Student: How can an antibody grip a site where acidic, basic and aromatic side chains mingle with exposed backbone? The target is a helix-turn-helix DNA binding domain protein from unclassified Zierdtviridae, possibly just one domain of it.

Target: MTAPIQRPGLQTWKNAPRKPHRVMSLNVCVEPSSEGWAAYLTAYPSLDPIHVRSLDHVARAVRKHAADHTGRPIESYRIRKITVTIPRQES

Starting antibody Fv: VH: EVQLQQSGAELVRPGALVKLSCKASGFTFTLYNIHWVKQRPEQGLEWIGRINLADRDTIYDPKFQGKASITADTSSNTAYLQLSSLTSEDTAVYYCARSRVIRPRGGMDYWGQGTSVTVSS VL: DIQMTQSPASLSVSVGETVTITCRASENIYNDLAWYQQKQGKSPQLLVYAASNLADGVPSRFSGSGSGTQYSLKINSLQSEDFGNYYCQHTNGDGSITFGGGTKLEIK

Predicted starting complex, target first:
């Protein structure tokens, strides 16, 4: 009489999550600020801007900012476009 | 003061083309979206589309793809809505409205006075 | 596309009453919602942006609330000048924008 050996963990890999739905593309507008740049997500106008010292940091900062806002993984976002604006004084 | 001054009323025949204008003053035009909104007699508001003047992209509601064309001339601070192949279903008041791209609050915070388009056979 | 379902379609009330108009979005819109008032023969005017912020010059008897998929506009102590049509709108800047179907507010 022999009993089969059960290995823990064999069934856990069947529950690996599937890839999420399609990645969302973000459009970003940036303007100069006193500490570098303010970046605005045009998809989410009620969301406060994120501030970065260098344009090189905009893509990561914005994806994280969107992810924190929506509760989705950062992998759900990519950057479609970054538009640099230098606004004139509005009276 | 902020102004969005729209062009005058249009009386046109079916199959014609019309181009409406919306001239902006009192604000920095290139920091805004300009939206176009349709309102048929005694009906609600229908969003047609918008041009984002900071990045120059346009977006249309699918129902207006092929019907409407939105353009702008930044040298004259004027946005345009072109409507083609007009039918009686295009009889409406058309509004332009702005919304901020930079430092947004959300929503369309200033509206033009509207342009009446009447399509009659 | 995000659908906006606005209710009621019409409402007849007396001056001094409190009114609540609701909007339901087909998916989470993350407080990107605006409310507009349109008086007969006039352009729409912004009342509320980002779900709960009053636009400049709007009387404090108006208030917006909600989150996720459900949002409301409340008018306390209704005044005779408040009659007209009210519209909600989600304010996604990168996609199709939709208005709610509207609410006609009639004063008895």
């Amino acid at each position: 009489m022999t009993a089969p050996i059960q290995r823990p963990g064999l069934q856990t890999w069947k529950n690996a999550p599937r890839k999420p739905h399609r990645v969302m593309s973000l459009n970003v507008c940036v303007e100069p600020s006193s500490e570098g740049w303010a970046a605005y997500l045009t998809a989410y106008p009620s969301l406060d801007p994120i501030h970065v010292r260098s344009l090189d940091h905009v893509a990561r900062a914005v994806r994280k900012h969107a992810a924190d806002h929506t509760g989705r993984p950062i992998e759900s976002y990519r950057i479609r476009k970054i538009t640099v604006t230098i606004p004139r004084q509005e009276s | 003061e902020v102004q969005l001054q729209q062009s005058g009323a249009e009386l046109v025949r079916p199959g014609a083309l019309v181009k409406l204008s919306c001239k902006a003053s009192g604000f920095t035009f290139t920091l805004y979206n300009i939206h176009w909104v349709k309102q048929r007699p005694e009906q609600g508001l229908e969003w047609i589309g918008r041009i984002n003047l900071a990045d120059r992209d346009t977006i249309y509601d699918p129902k207006f793809q092929g019907k409407a064309s939105i353009t702008a001339d930044t040298s004259s601070n004027t946005a345009y809505l072109q409507l083609s192949s007009l039918t009686s279903e295009d009889t409406a008041v058309y509004y332009c409205a702005r919304s901020r791209v930079i430092r947004p609050r959300g929503g369309m915070d200033y509206w033009g006075q509207g342009t009446s388009v009447t399509v009659s056979s | 596309d995000i659908q906006m379902t606005q209710s009621p379609a019409s409402l007849s009330v007396s001056v001094g009453e409190t009114v609540t108009i609701t909007c339901r979005a087909s998916e989470n819109i993350y407080n990107d919602l605006a409310w507009y008032q349109q008086k007969q023969g006039k352009s729409p005017q912004l009342l509320v942006y980002a779900a709960s912020n009053l636009a400049d010059g709007v009387p404090s008897r108006f208030s917006g609330s909600g989150s996720g998929t459900q949002y409301s506009l409340k008018i306390n102590s209704l005044q005779s000048e408040d009659f007209g049509n009210y519209y909600c709108q989600h304010t996604n800047g990168d996609g199709s924008i939709t208005f709610g179907g509207g609410t006609k507010l009639e004063i008895k």

Tutor: All structures and outcomes here are computed, with nothing measured experimentally. Numbering runs sequentially along each chain. Residues marked heavy or light are the antibody's; the rest are the target's. Each design is compared with the parent, the best so far, and replaces it only by ranking higher.

Student: Take heavy A to N at position 54, heavy R to K at position 105, and light N to G at position 31. Heavy A54 grazes C29, T83 and T85, heavy R105 has no steady partner, and light N31 brushes S46.

Tutor: This ranks higher and becomes the parent. Heavy N54 hydrogen-bonds to T85, which heavy I102 now also touches. That may contribute, though no substitution can be credited alone.

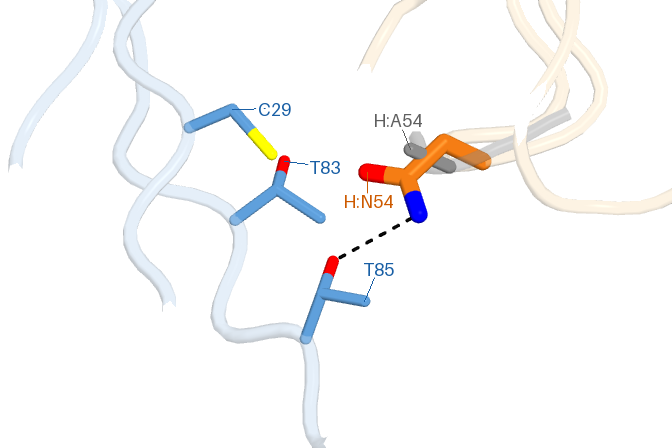
Heavy A to N at position 54, old side chain gray and new orange, with target C29, T83 and T85 blue. Here and below, any dashes link polar atoms that lie close in one sampled model; a bond that most other predictions lack is treated as absent in the text.

Student: What about heavy P to G at position 104? The proline rests against Y40 and P45.

Tutor: It is expected to help, and carries forward. Glycine gives up those contacts, but neighboring heavy K105 now meets S46 and forms a salt bridge with D48. A more flexible CDR-H3 probably lets the lysine reach them.

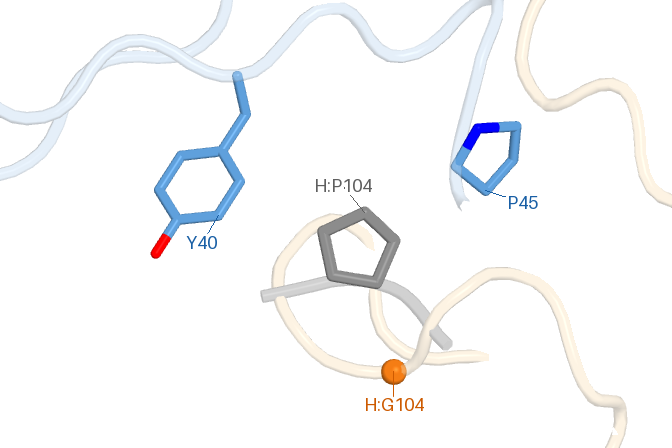
Heavy P to G at position 104, near Y40 and P45.

Student: And heavy I to A at position 102 with light D to E at position 32? The isoleucine contacts C29, E31 and Y40. The aspartate lies against Y44 and P45 and hydrogen-bonds to the side chain and backbone of S46.

Tutor: The pair ranks lower. Glutamate keeps the S46 bonds, but alanine misses E31, and heavy K105 loses its partners. Thinner packing may be partly responsible.

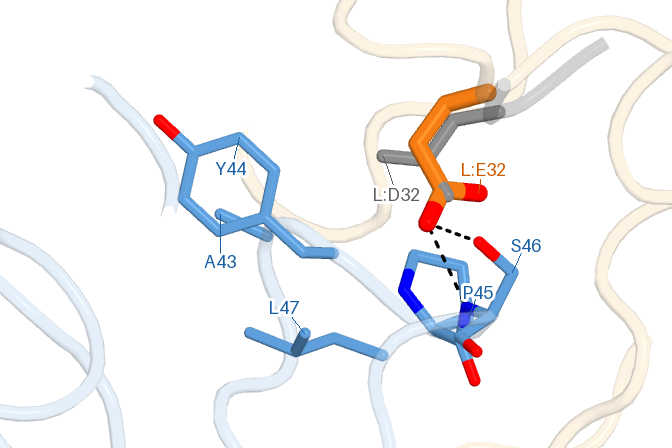
Light D to E at position 32, beside Y44, P45 and S46.

Student: Suppose light D to S at position 32 accompanies heavy F to I at position 27, which has no lasting target contact.

Tutor: A weaker binder is expected. Serine still bonds to S46, but loses the backbone bond and the packing against Y44 and P45, perhaps being too short.

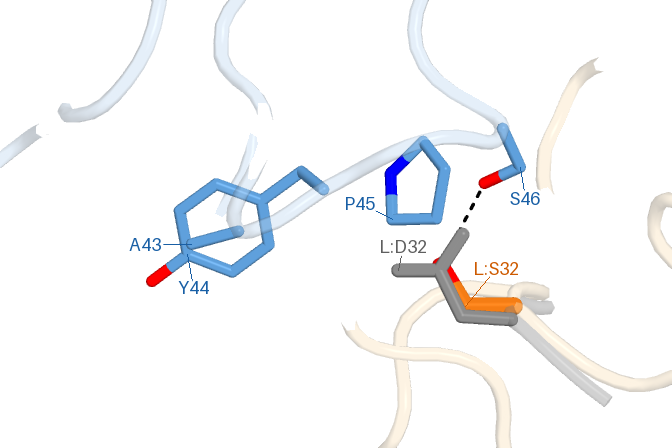
Light D to S at position 32, beside Y44, P45 and S46.

Student: What of heavy S to G at position 99 and light G to V at position 93? The serine has no regular partner; the glycine's backbone bonds to that of T42.

Tutor: That is predicted to be very damaging. The backbone bond disappears, possibly because valine's branched side chain hinders a close approach.

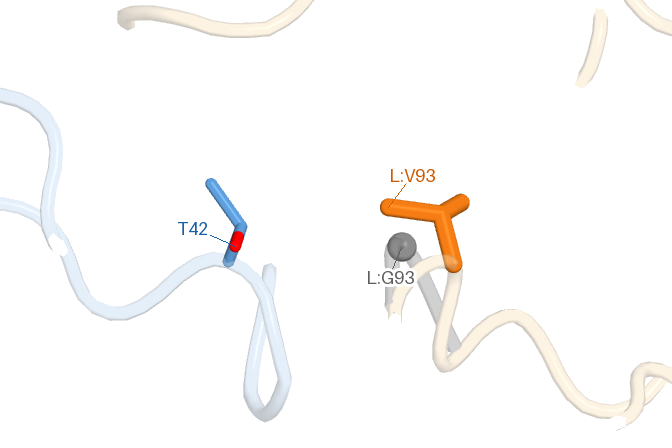
Light G to V at position 93, near T42.

Student: Consider heavy R to Y at position 103 and light Y to N at position 30. The arginine pairs with E31 and leans on Y40; the tyrosine contacts Y44, H69 and T70.

Tutor: Binding is far less likely, by the model. No reliable pose emerges, so lost charge pairing and aromatic packing are only suspected causes.

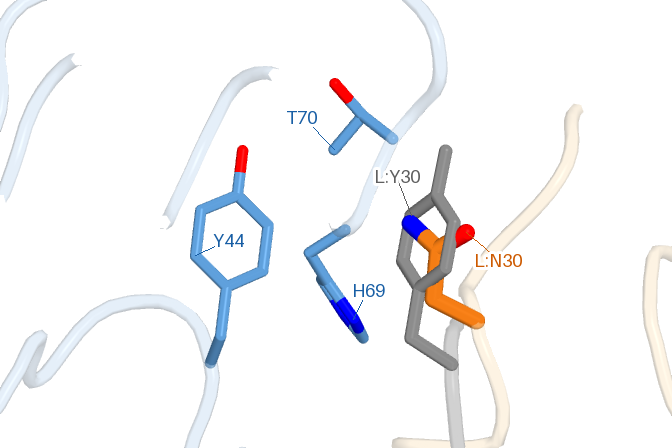
Light Y to N at position 30, with Y44, H69 and T70.

Student: How about light Y to T at position 30 with heavy L to Y at position 31? The leucine skims T85, R88 and E90.

Tutor: This is expected to hurt. Threonine keeps H69 and T70 but loses Y44. The pose shifts, and the bonds from heavy K105 to D48 and light G93 to T42 break, which may explain the drop.

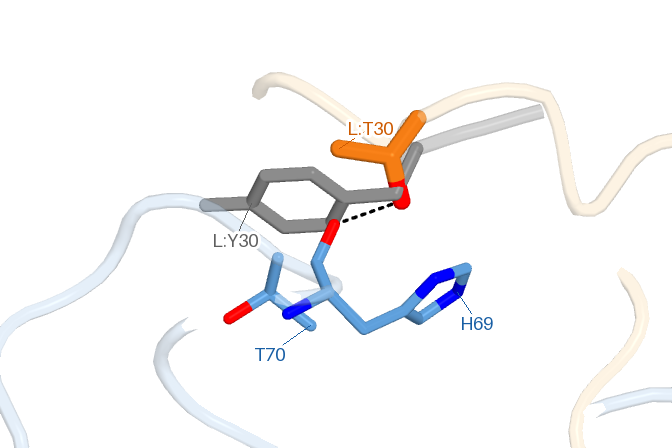
Light Y to T at position 30, near H69 and T70, with the parent overlaid on the new pose.

Student: Take heavy T to W at position 28 and heavy D to G at position 55. The threonine grazes E90; the aspartate forms a salt bridge with K81.

Tutor: It ranks far lower, with no trustworthy pose. Either the added bulk or the missing charge could be responsible.

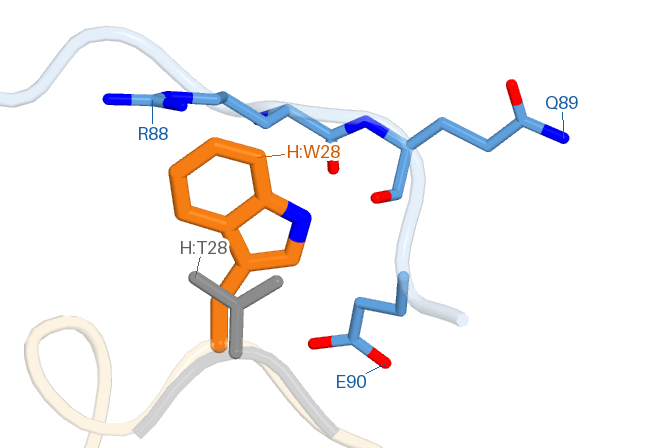
Heavy T to W at position 28, overlaid on the parent's pose near R88, Q89 and E90.

Student: And heavy G to N at position 106, where glycine just brushes P45?

Tutor: That is predicted to be damaging. Asparagine packs against P45 and bonds to its backbone, but heavy K105 leaves S46 and D48. The new bond apparently cannot repay that loss.

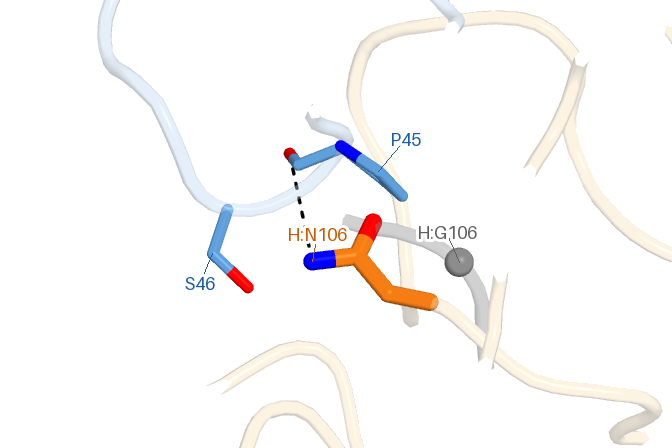
Heavy G to N at position 106, beside P45 and S46.

Student: What about heavy K to F at position 105 with light D to I at position 94? The lysine holds S46 and D48; the aspartate hydrogen-bonds to N27, T42 and the A43 backbone.

Tutor: A much weaker binder is expected, and its placement is uncertain. Neither hydrophobic side chain can make those polar bonds, a plausible cause.

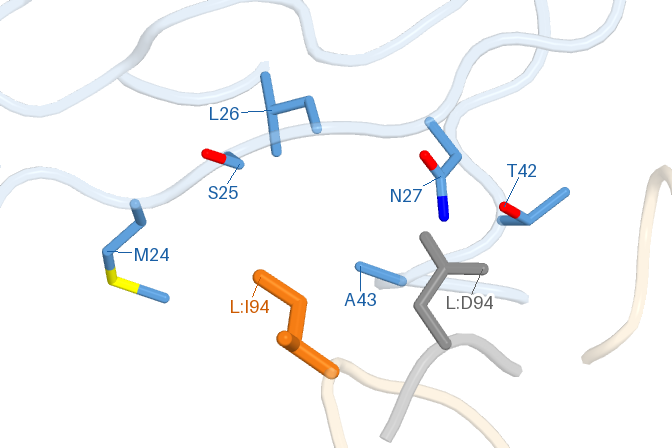
Light D to I at position 94, overlaid on the parent's pose near N27, T42 and A43.

Student: Consider heavy R to K at position 103, light D to Y at position 32, and light D to F at position 94. Their partners include E31, S46 and T42, respectively.

Tutor: Together they are expected to hurt greatly. Without a dependable pose, I can only infer that aromatic rings suit the aspartates' polar sites poorly.

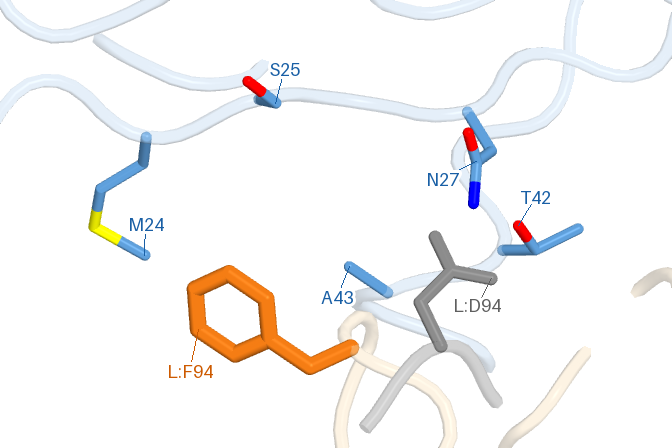
Light D to F at position 94, overlaid on the parent's pose near N27, T42 and A43.

Student: Take heavy N to L at position 54, heavy D to Q at position 55, and light D to M at position 32. The old residues bond to T85, K81 and S46, respectively.

Tutor: The design ranks lower. Leucine packs against C29 and T85, and glutamine bonds to T83 and the V28 backbone. But both salt bridges to K81 vanish, along with the light aspartate's S46 bonds, probably outweighing the gains.

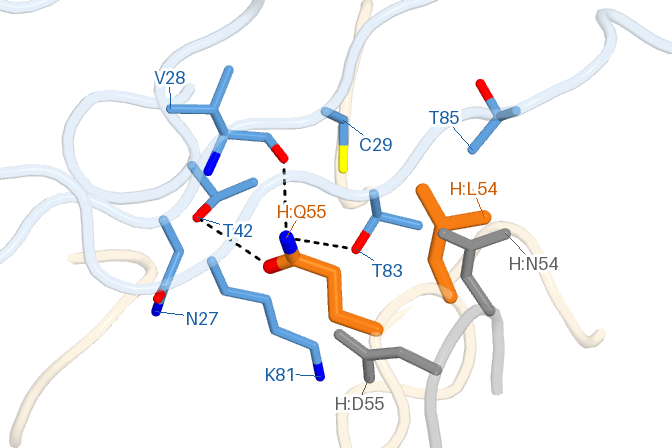
Heavy N to L at position 54 and D to Q at position 55, near C29, K81, T83 and T85.

Student: What of light G to N at position 31 and light I to Y at position 97? The glycine grazes S46; the isoleucine has no steady contact.

Tutor: This is expected to be a stronger binder and becomes the parent. The restored asparagine bonds to S46 through its own backbone, while tyrosine finds no lasting partner and light G93 loses its T42 bond. These contacts do not clearly explain the gain.

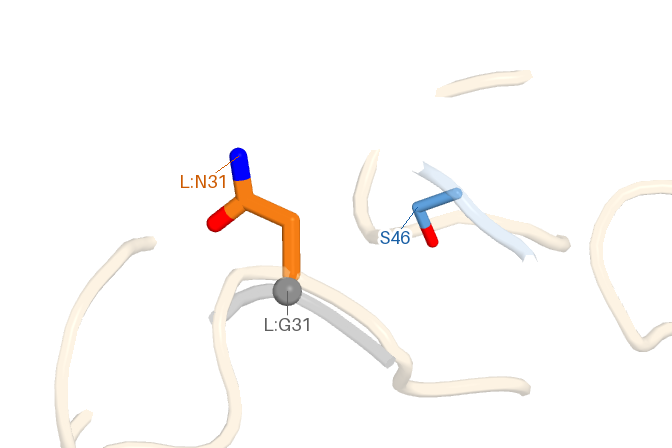
Light G to N at position 31, beside S46.

Student: Suppose the light chain takes Y to N at position 30, D to N at position 32, and G to L at position 93. The tyrosine touches Y44, H69 and T70, the aspartate holds Y44 through S46, and the glycine skims T42, A43 and P45.

Tutor: It ranks far lower. In a shifted pose, leucine meets L26, Y44 and Y77, but light N30 keeps only T70 and light N32 leaves S46. The new packing seems a poor exchange.

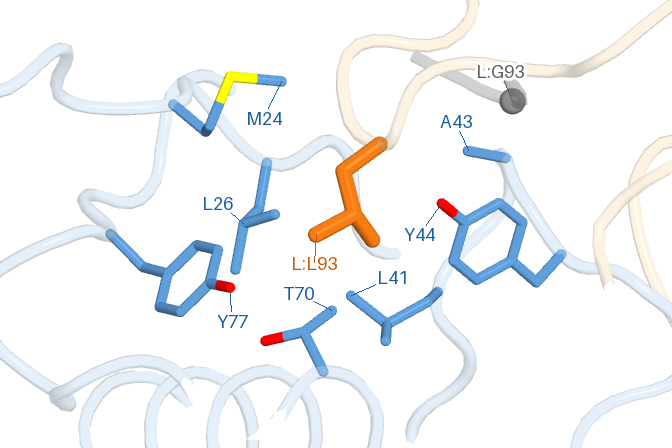
Light G to L at position 93, near L26, Y44 and Y77, with the parent overlaid on the new pose.

Student: And heavy R to L at position 103 alone, where arginine contacts E31 and Y40?

Tutor: That is less likely to bind, by the model. Leucine keeps the Y40 contact without the E31 salt bridge, suggesting that the charge matters.

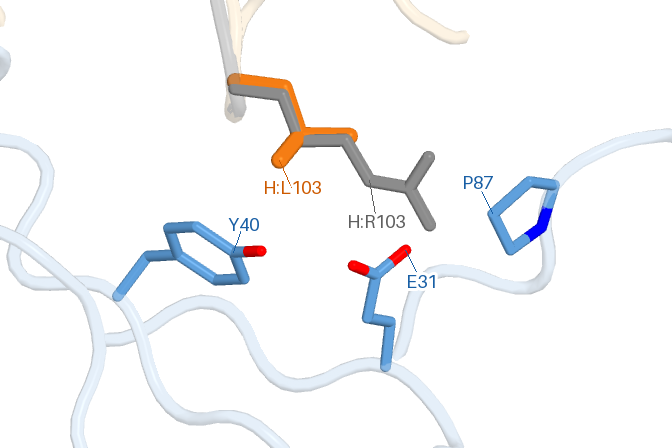
Heavy R to L at position 103, near E31 and Y40.

Student: Consider heavy I to A at position 102, light T to F at position 91, and light D to G at position 94. The isoleucine covers C29, E31, Y40 and T85, the threonine brushes P45, and the aspartate bonds to N27, T42 and A43.

Tutor: The combination is predicted to be severely damaging. Phenylalanine settles against P45, but alanine retains only Y40 and glycine scarcely reaches A43. Stripping two well-connected side chains is the likely cost.

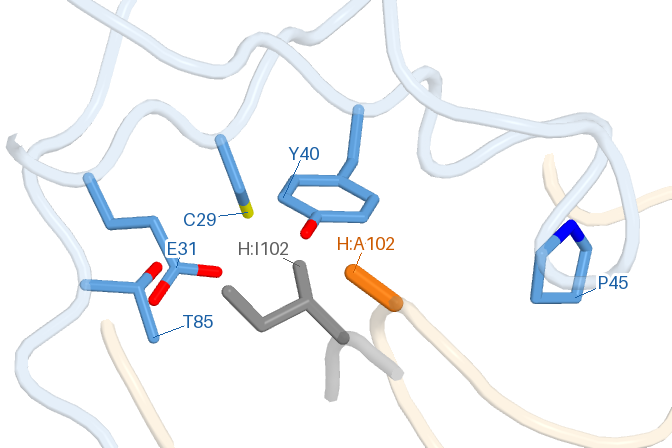
Heavy I to A at position 102, among C29, E31, Y40 and T85.

Student: How about heavy L to Y at position 31 and heavy D to L at position 57? The leucine grazes T85; the aspartate pairs with R80 and K81.

Tutor: This is expected to hurt. Tyrosine contacts T85 and P87 and bonds to the I86 backbone, but losing both salt bridges probably costs more.

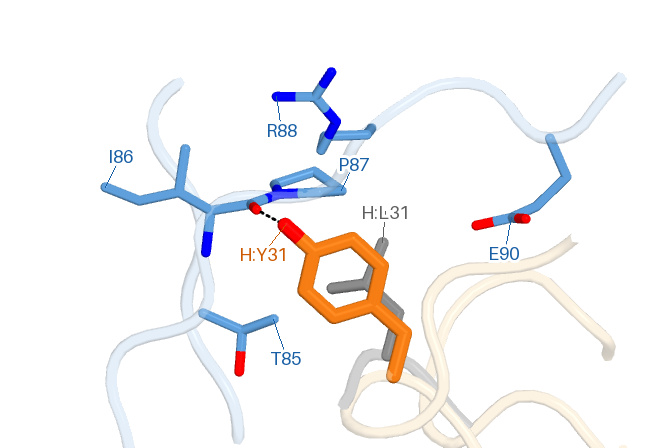
Heavy L to Y at position 31, near T85, I86 and P87.

Student: Which design is best overall?

Tutor: The current parent, which differs from the start by heavy N54, G104 and K105 and light Y97. It ranks far higher than the start, with a confidently predicted interface in which heavy N54 now bonds to T83.

Final design: VH: EVQLQQSGAELVRPGALVKLSCKASGFTFTLYNIHWVKQRPEQGLEWIGRINLNDRDTIYDPKFQGKASITADTSSNTAYLQLSSLTSEDTAVYYCARSRVIRGKGGMDYWGQGTSVTVSS VL: DIQMTQSPASLSVSVGETVTITCRASENIYNDLAWYQQKQGKSPQLLVYAASNLADGVPSRFSGSGSGTQYSLKINSLQSEDFGNYYCQHTNGDGSYTFGGGTKLEIK

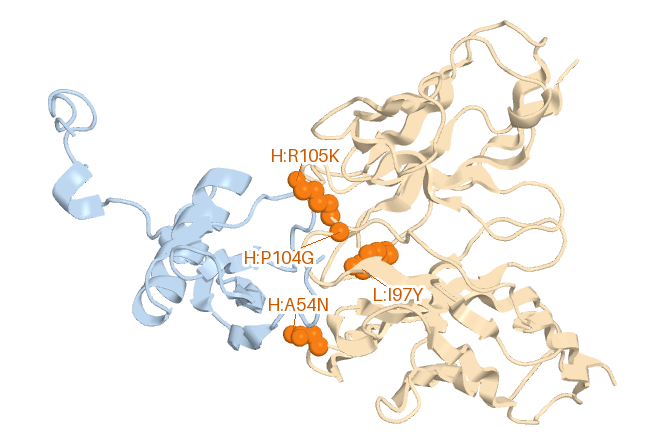
The final complex, target pale blue and antibody pale orange, with side chains that differ from the start as orange spheres.

Student: So what does this target want from a binder?

Tutor: The predictions favor complementary charges: heavy D55 and D57 facing the R80 and K81 patch, heavy R103 facing E31, and heavy K105 facing D48, apparently freed by glycine at heavy 104. They favor short hydrogen-bond acceptors, light D32 at S46 and light D94 at N27, T42 and A43. Packing comes from hydrophobic heavy I102 around C29 and Y40, and aromatic light Y30 against Y44, H69 and T70.

They disfavor bulk at light 93, asparagine at heavy 106, and trading salt bridges for extra packing. Only heavy 103, 104 and 106 are changed singly, so the other preferences are less certain.